The target is a Microbacterium transcriptional regulator with an XRE-family HTH domain.

Target sequence: MTTESENYGERFNAEVAADLRAARSRQRKSFPEIADTTGIPRNTLLRYFNGQRDIPMPAFGRIARALNLPVGETLDAIAQRLEQD

Starting nanobody, numbered sequentially along the chain: QVQLQESGGGLVMTGGSLRLSCAVSGRTSDVASVAWFRQAPGKEREFVSGMSFILGRTYSADSVKDRFTISRDKTKNTVYLQMNSLKPEDTAVYYCAASDSIGLSKIRLPERYNYWGQGTQVTVSS

Predicted complex (target, then binder):
Amino acid sequence: MTTESENYGERFNAEVAADLRAARSRQRKSFPEIADTTGIPRNTLLRYFNGQRDIPMPAFGRIARALNLPVGETLDAIAQRLEQD
Amino acid sequence: QVQLQESGGGLVMTGGSLRLSCAVSGRTSDVASVAWFRQAPGKEREFVSGMSFILGRTYSADSVKDRFTISRDKTKNTVYLQMNSLKPEDTAVYYCAASDSIGLSKIRLPERYNYWGQGTQVTVSS
């Protein structure tokens, strides 16, 4: 397999992280607040928000709910952005 | 929990075809990707083909990409592996595996996958 699929994975995580960071900024929520709301450890959240770790679907759902992001629409938009390259 | 059950294996002549099925049950909404792996006697488990449900993309090992096709029937919660132009080298136990990770990191590596079926034997004779 080519490096195309590896490139997509790095870009996908980066796009997820960017959307999460933007949502956190709009909602003005601290990482401790998000950790408290989601039950996800602070260090794990930081890795997700920096694009350093793949996110399990249940964790993404909890974070998105805490940040008022629509889960399906957000993932669909990210997938569409990656396909435009 | 997510449970996976493979079926469709068997004995087939070189050049023949088989279709494997992987029925997914349990918390199916947690599953973000499914992949097929295979293991021949005395060899390491190797990636065959996979699918991201999030991106709608499929990925296959170079050795099978022109002969094997992965597909999904969402209404039946079933993933298929259509294997055409089979060769003796394709003889192995085939495993279905699933991951809850929405990303693509390590999509070809067994360690990425949280759930595994028990495997189905495929034997390709001369």
């Amino acid at each position: 397999m080519t490096t195309e699929s590896e490139n997509y994975g790095e870009r996908f995580n980066a796009e997820v992280a960017a959307d999460l960071r933007a949502a956190r900024s709009r909602q003005r929520k601290s990482f401790p607040e998000i950790a408290d709301t989601t039950g996800i450890p602070r260090n794990t959240l930081l890795r997700y928000f920096n694009g350093q770790r793949d996110i399990p679907m249940p964790a993404f759902g909890r974070i998105a709910r805490a940040l008022n992001l629509p889960v399906g629409e957000t993932l669909d938009a990210i997938a569409q952005r990656l396909e435009q390259d | 929990q997510v449970q996976l059950q493979e079926s469709g294996g068997g004995l087939v002549m070189t050049g023949g075809s088989l279709r494997l099925s992987c029925a997914v049950s349990g918390r199916t909404s947690d599953v973000a990707s499914v992949a097929w792996f295979r293991q021949a006697p005395g060899k390491e488990r190797e990636f065959v083909s996979g699918m991201s449900f999030i991106l709608g993309r499929t990925y296959s090992a170079d050795s099978v990409k022109d002969r094997f096709t992965i597909s999904r029937d969402k209404t039946k919660n079933t993933v298929y592996l259509q294997m055409n132009s089979l060769k003796p080298e394709d003889t192995a136990v085939y495993y279905c595996a699933a991951s809850d990770s929405i990303g693509l990191s390590k999509i070809r590596l067994p360690e990425r996958y949280n759930y595994w079926g028990q495997g189905t034997q495929v034997t390709v004779s001369s």

All structures and binding effects described here are computed predictions, and none has been measured.

## Trial 1

What happens with Ile102→Met in the binder's CDR3? It scores below the reference, meaning the best design so far, which here is the starting nanobody. Ile102 rests against target Phe12, Ile55, Met57 and Phe60, and forms a backbone hydrogen bond with Ile55. With methionine, the complex cannot be placed reliably. Both side chains are hydrophobic, so the site probably asks for a particular shape as well. Ile102 stays.

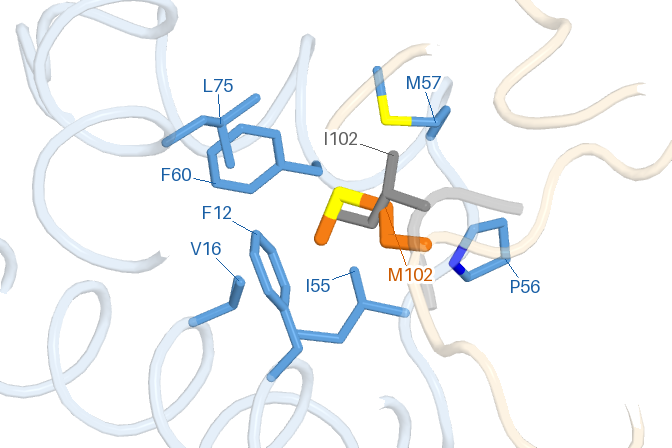
Ile102→Met near target Phe12, Ile55, Met57 and Phe60, with the old side chain gray, the new one orange and target residues blue. Only one of the repeated predictions is pictured each time, with dashes for its possible hydrogen bonds; the text goes by what most predictions agree on, which may be fewer bonds.

## Trial 2

How does Ile107→Phe, further along CDR3, fare? It scores above the reference and is carried forward. Neither side chain touches the target consistently, although binder Leu104 gains a backbone hydrogen bond to target Asp54. The aromatic ring may help indirectly by settling the loop, but its own contacts do not explain the gain.

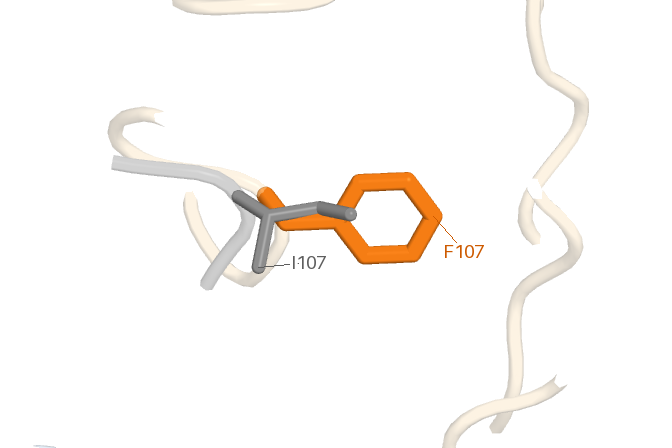
Ile107→Phe, with no target residue close enough to be drawn.

## Trial 3

What comes of Asp100→Tyr in CDR3? The variant scores far below the reference and is dropped. Asp100 lies against target Pro56 and Pro58, where a loop runs into a helix, and makes a backbone hydrogen bond with target Met57. The tyrosine version has no dependable binding geometry. A large ring may crowd the prolines and keep the two backbones apart.

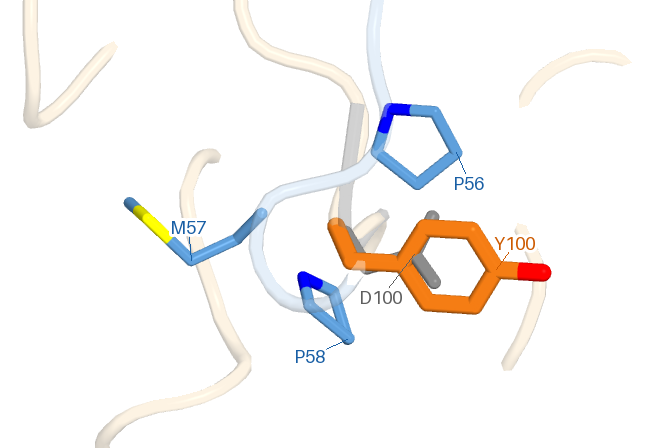
Asp100→Tyr, overlaid on the reference pose, beside target Pro56, Met57 and Pro58.

## Trial 4

And Leu55→Val + Ser101→Trp? This pair also scores far below the reference, which is unchanged. Binder Leu55, in CDR2, meets Tyr8, Phe12 and Ala79 on the target's helices, while Ser101 in CDR3 hydrogen-bonds to target Asp54. The variant's position on the target is uncertain. Valine shortens a hydrophobic side chain and tryptophan puts a double ring where a small hydroxyl was, so either could contribute.

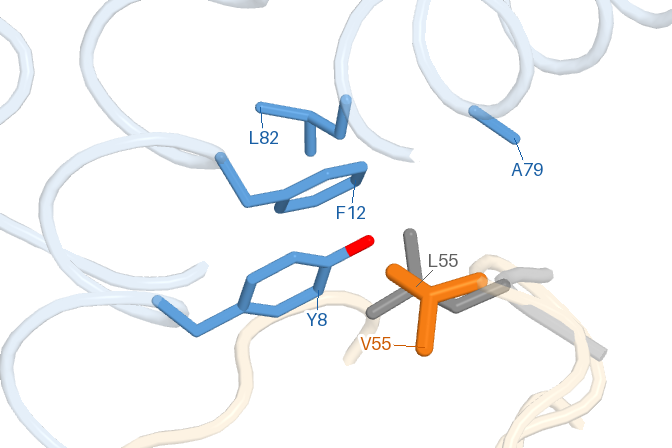
Leu55→Val, overlaid on the reference pose, near target Tyr8, Phe12, Ala79 and Leu82.

## Trial 5

Where does Asp100→Arg + Ser105→Tyr land? It scores far below the reference, and neither edit is kept. In the reference, Asp100 pairs its backbone with target Met57, and Ser105 in CDR3 hydrogen-bonds to target Asp54 through both backbone and side chain. No trustworthy complex emerges for the variant. Both replacements are much larger, and one reverses a charge, which may disrupt CDR3's close approach to the target loop.

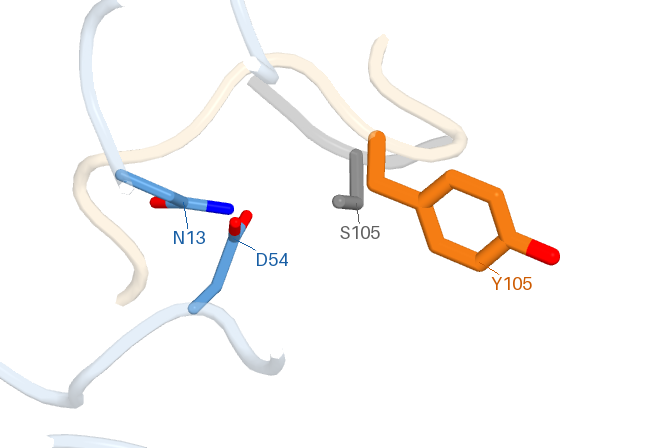
Ser105→Tyr, overlaid on the reference pose, near target Asn13 and Asp54.

## Trial 6

What about Asp100→Tyr + Ser101→Val? Together they score far below the reference and are discarded. Valine has no hydroxyl to continue Ser101's hydrogen bond to target Asp54, and tyrosine again takes the place beside target Pro56 and Pro58. The binding arrangement is unresolved. Since Asp100→Tyr causes a large drop by itself, this trial says little about valine except that it does not rescue the design.

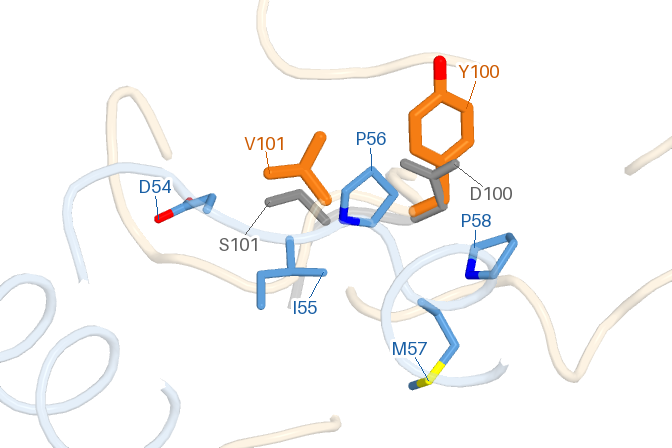
Asp100→Tyr + Ser101→Val, overlaid on the reference pose, along target Asp54 through Pro58.

## Trial 7

What does Asp30→Phe do in CDR1? It scores far below the reference, so Asp30 remains. The aspartate leans on target Pro58, whereas the phenylalanine variant settles into no reliable position. Aromatic rings often stack well on proline, but this one may be too broad or rigid for the available space.

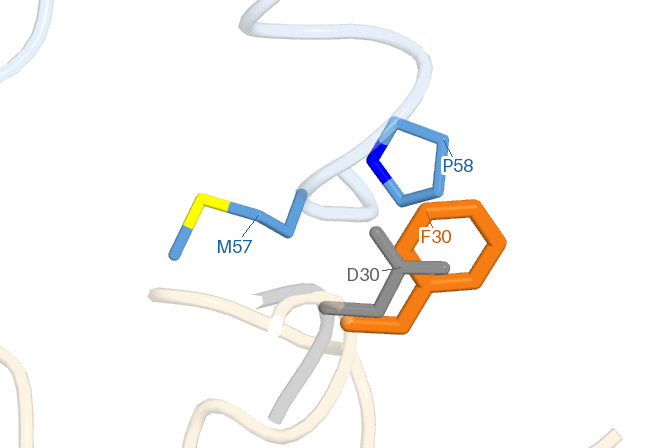
Asp30→Phe beside target Met57 and Pro58.

## Trial 8

How do Phe107→Met + Asn114→Gln compare? These CDR3 edits score below the reference and are not retained. Neither original residue has a persistent target contact, yet the variant cannot be positioned with confidence. Contacts offer no explanation here. An effect on the loop's own shape is possible, from either edit or both.

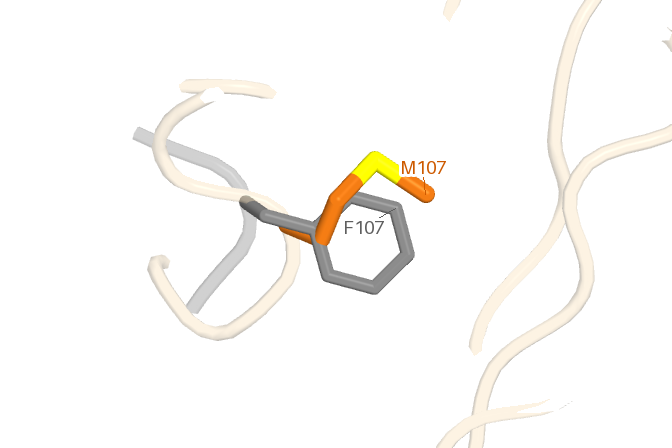
Phe107→Met, with no target residue near enough to appear.

## Trial 9

What follows from Asp30→Gly + Ile54→Leu? The design scores far below the reference and is set aside. Asp30 touches target Pro58, and binder Ile54 in CDR2 sits against target Phe12, Met57 and Leu75. The variant gives no clear docking arrangement. Glycine removes a side chain and may loosen CDR1, while leucine moves a branch point on a hydrophobic patch where shape could matter. Their effects cannot be separated.

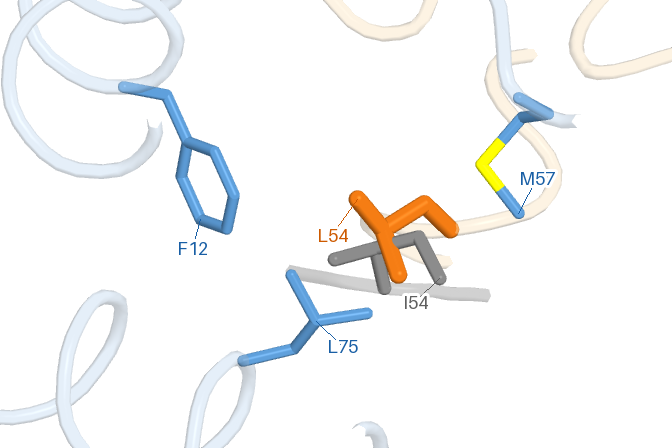
Ile54→Leu among target Phe12, Met57 and Leu75.

## Trial 10

What is the effect of Ser29→Phe + Asp30→Glu in CDR1? The pair scores below the reference, which stands. Phe29 only grazes target Met57, as serine does, and Glu30 rests on target Pro58, as aspartate does. The larger side chains thus find no new partners, and the contacts leave the decline unexplained.

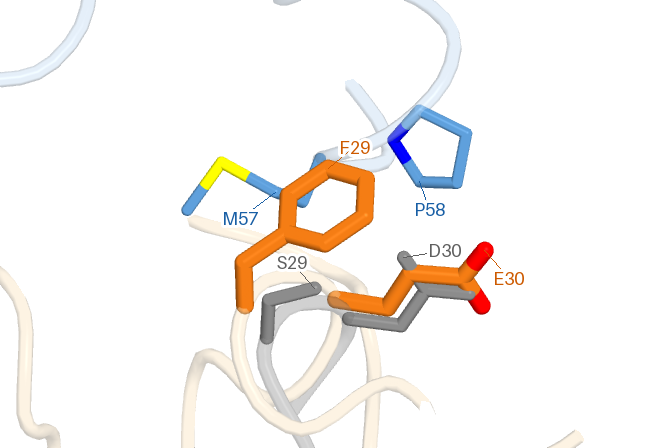
Ser29→Phe + Asp30→Glu near target Met57 and Pro58.

## Trial 11

How does the binder respond to Ser101→Arg + Ser105→Thr? It scores above the reference, and both edits are adopted. Arg101 lies against target Asp54 in place of serine's hydrogen bond, with no salt bridge seen despite the opposite charges. Thr105 keeps the backbone hydrogen bond to Asp54, and its side chain now makes a packing contact there.

Binder Ile102 and Gly103 also gain backbone hydrogen bonds to Asp54. The pair may seat CDR3 more closely around this acidic residue, though neither edit can be credited alone.

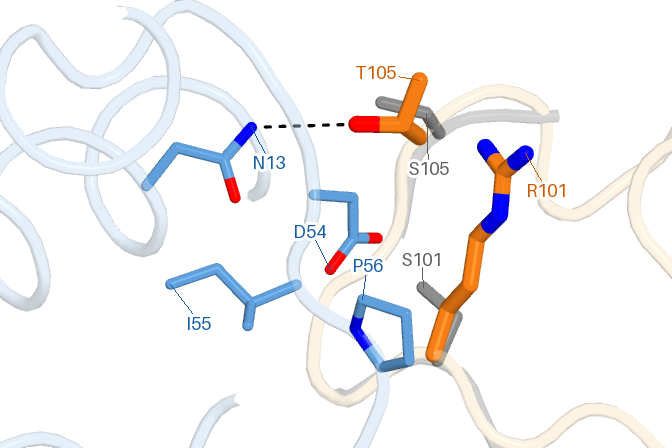
Ser101→Arg + Ser105→Thr near target Asn13, Asp54, Ile55 and Pro56.

## Trial 12

What do Ile54→Tyr + Tyr59→Thr bring to CDR2? They score far below the reference and are left behind. Binder Ile54 covers target Phe12, Met57 and Leu75, while Tyr59 merely brushes target Ser5 and Tyr8. The edited binder has no convincing placement. A bulky ring with a polar tip may fit that hydrophobic patch poorly, although losing the ring at position 59 could matter too.

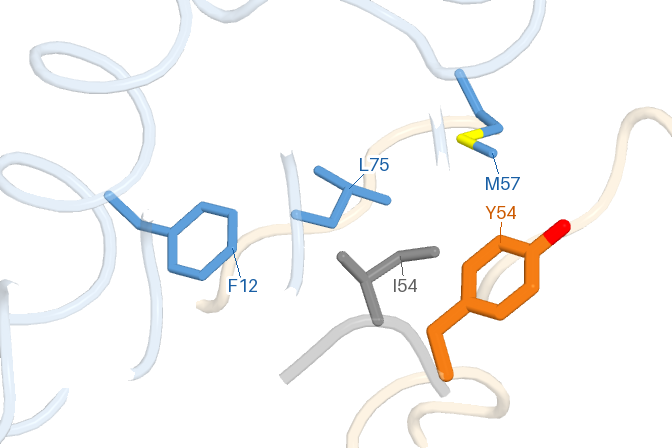
Ile54→Tyr among target Phe12, Met57 and Leu75.

## Trial 13

How does Asp30→Ser + Leu55→Val turn out? It scores below the reference, so both original residues stay. Ser30 rests on target Pro58, which Asp30 only skims in the current reference. Binder Val55 keeps leucine's contacts with target Tyr8 and Phe12 and adds Ala79. These contacts do not account for the drop, and they show that touching more of the target need not improve predicted binding.

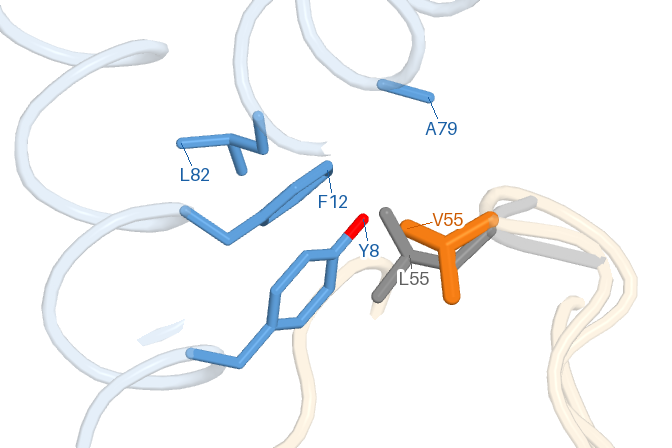
Leu55→Val near target Tyr8, Phe12, Ala79 and Leu82.

## Trial 14

What happens with Asp100→Pro + Ile102→Leu? The combination scores far below the reference and is rejected, with no dependable model of the complex. Asp100 and Ile102 supply the backbone hydrogen bonds to target Met57 and Ile55. Proline lacks an amide hydrogen and restricts the chain's angles, which could upset that pairing. Leucine, meanwhile, presents a different shape to target Phe12 and Phe60. Either change might be costly.

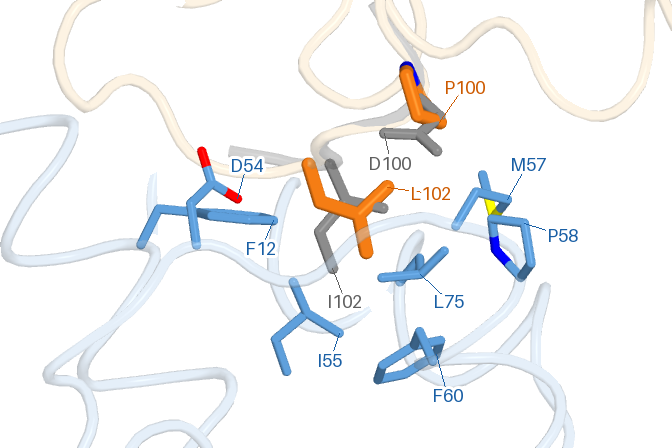
Asp100→Pro + Ile102→Leu, overlaid on the reference pose, near target Phe12, Ile55, Met57, Pro58 and Phe60.

## Trial 15

Where does Asp30→Leu + Arg112→Lys stand? It scores above the reference and takes its place. Leu30 settles on target Pro58, turning a glancing contact into a steady one, and Lys112 in CDR3 preserves arginine's salt bridge with target Asp54. Leucine plausibly suits the nonpolar proline ring without phenylalanine's bulk, but this trial does not isolate it.

The wider interface shifts too. Binder Arg57 gains a hydrogen bond to target Tyr8, and Thr105 reaches target Gly9 and Glu10. In exchange, binder Ile54 loses target Met57 and Leu75, and Asp100 loses target Pro58.

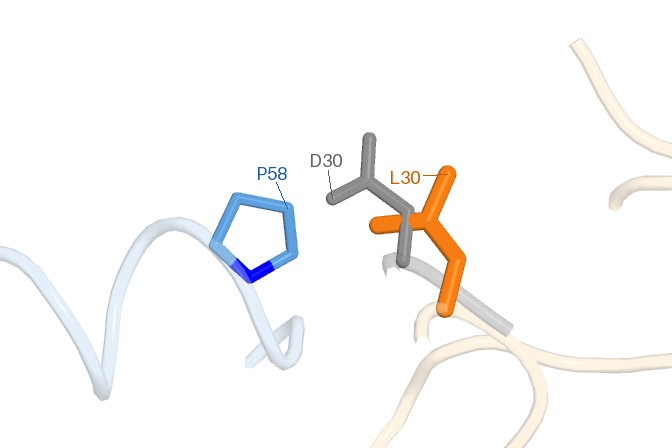
Asp30→Leu beside target Pro58.

## Trial 16

What comes of Ile102→Leu + Thr105→Ser? The result scores far below the reference, and the edits are dropped. Ile102 occupies the target's hydrophobic cluster around Phe12, while Thr105 touches target Gly9, Glu10 and Asp54 and hydrogen-bonds to the last. The variant cannot be reliably placed. Serine keeps the hydroxyl but gives up a methyl group that may aid packing. Since earlier references carry Ser105, leucine is the stronger suspect, though it is not tested alone.

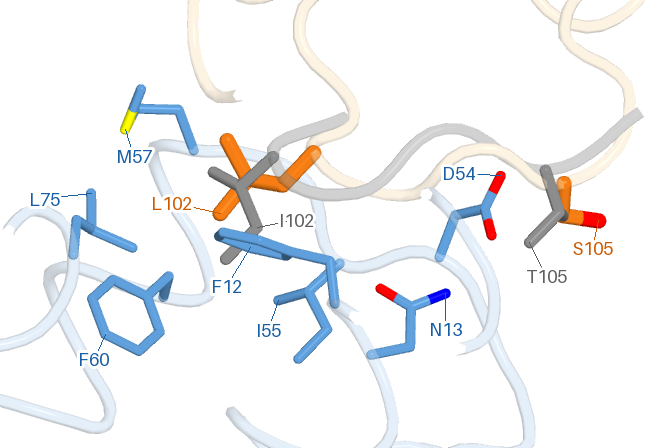
Ile102→Leu + Thr105→Ser, overlaid on the reference pose, near target Phe12, Asn13, Asp54, Ile55 and Phe60.

## Trial 17

And Ile54→Asp + Thr105→Ser? This design scores far below the reference and goes no further. Binder Ile54 now rests on target Phe12 alone, and Thr105 spans target Gly9, Glu10 and Asp54. The prediction leaves the variant's orientation in doubt. Putting a carboxylate against a hydrophobic surface is probably unfavorable because it must shed water, and the missing threonine methyl may add to the cost.

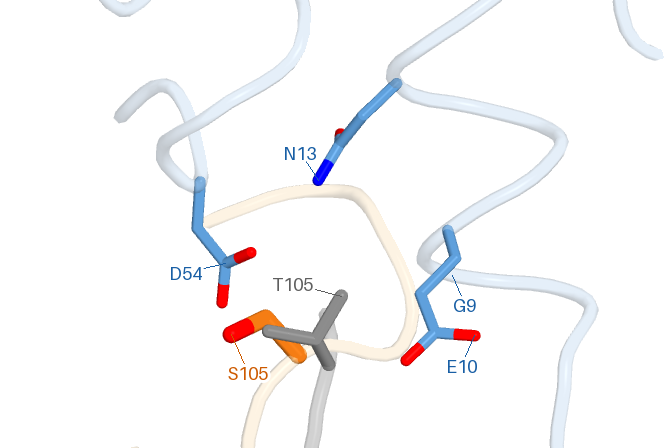
Thr105→Ser, overlaid on the reference pose, near target Gly9, Glu10, Asn13 and Asp54.

## Trial 18

How do Arg101→Leu + Leu104→Ile fare in CDR3? They score above the reference, and both are carried forward. Leu101 keeps the contact with target Asp54 and adds target Pro56, suggesting that nonpolar packing can serve here without a positive charge. Ile104, like leucine before it, only skims target Gly9 and Asp54. Binder Ile54 also regains target Leu75. The visible local change is at position 101, but the gain belongs to the pair.

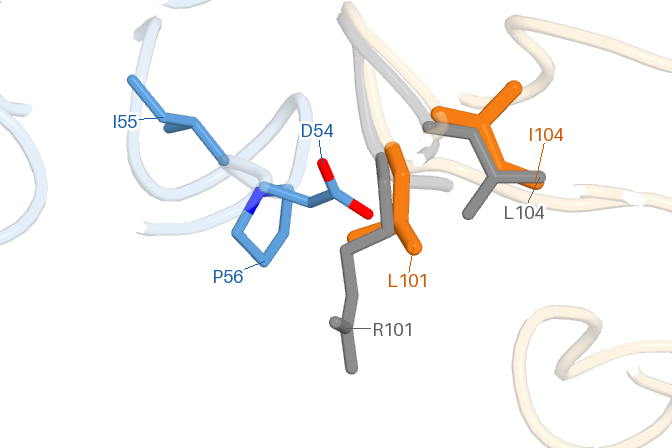
Arg101→Leu + Leu104→Ile beside target Asp54, Ile55 and Pro56.

## Trial 19

What does Ile102→Tyr do? It scores far below the reference, so isoleucine stays. Ile102 still fits among target Phe12, Ile55, Met57 and Phe60, with its backbone bonded to Ile55, whereas tyrosine yields no credible complex. The ring may be too large and its hydroxyl poorly accommodated. Taken with the methionine and leucine variants, this suggests a site matched to isoleucine's compact, β-branched shape.

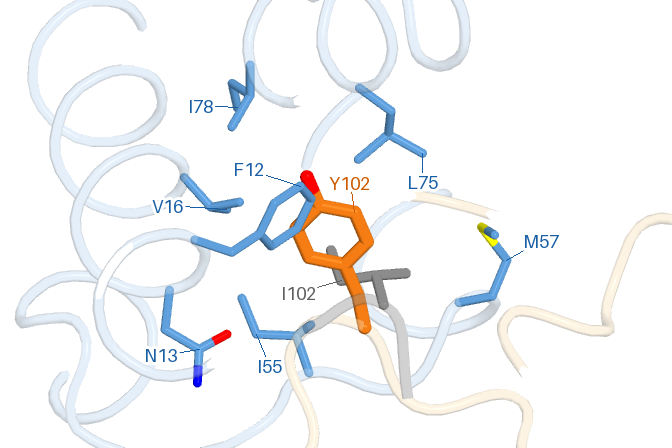
Ile102→Tyr, overlaid on the reference pose, near target Phe12, Val16, Ile55, Met57 and Leu75.

## The final design

The best design overall comes from trial 18. It scores far above the starting nanobody and has a confidently predicted interface. Its net edits are Asp30→Leu + Ser101→Leu + Leu104→Ile + Ser105→Thr + Ile107→Phe + Arg112→Lys.

Final sequence: QVQLQESGGGLVMTGGSLRLSCAVSGRTSLVASVAWFRQAPGKEREFVSGMSFILGRTYSADSVKDRFTISRDKTKNTVYLQMNSLKPEDTAVYYCAASDLIGITKFRLPEKYNYWGQGTQVTVSS

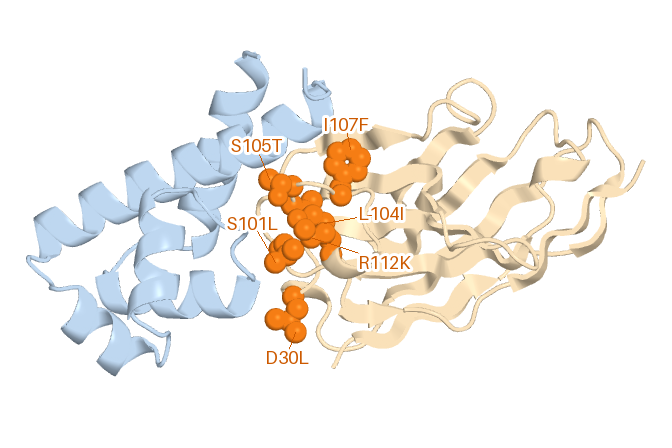
The whole final complex, with the target pale blue, the binder pale orange and side chains that differ from the start as orange spheres.

## What does this target want from a binder?

The predictions favor compact aliphatic side chains on the target's hydrophobic surface around Phe12. Binder Ile102 is central, also meeting target Ile55, Met57 and Phe60, while binder Ile54 and Leu55 cover Phe12 from CDR2.

Along the neighboring target loop, they favor keeping the backbone hydrogen bonds from binder Asp100 to target Met57 and from Ile102 to target Ile55. Target Asp54 is served by Thr105's hydrogen bonds and a positive charge at binder position 112. Leucines at binder positions 101 and 30 cover target Pro56 and Pro58, though each arrives with another edit.

Toward the target's N-terminus, the final model has binder Phe107 against Glu6, Arg108 in a salt bridge with Glu6, and Tyr59 against Ser5. Binder Arg57 hydrogen-bonds to target Tyr8 and pairs with target Asp85. The two arginines are never varied, so their importance is untested.

The predictions argue against methionine or tyrosine at binder position 102, tyrosine at 100 and phenylalanine at 30, each tested singly. Paired edits also caution against leucine at 102, arginine or proline at 100, and any of the tried replacements for Ile54. Overall, they favor preserving the hydrophobic anchors and backbone pairing while refining the side chains around them.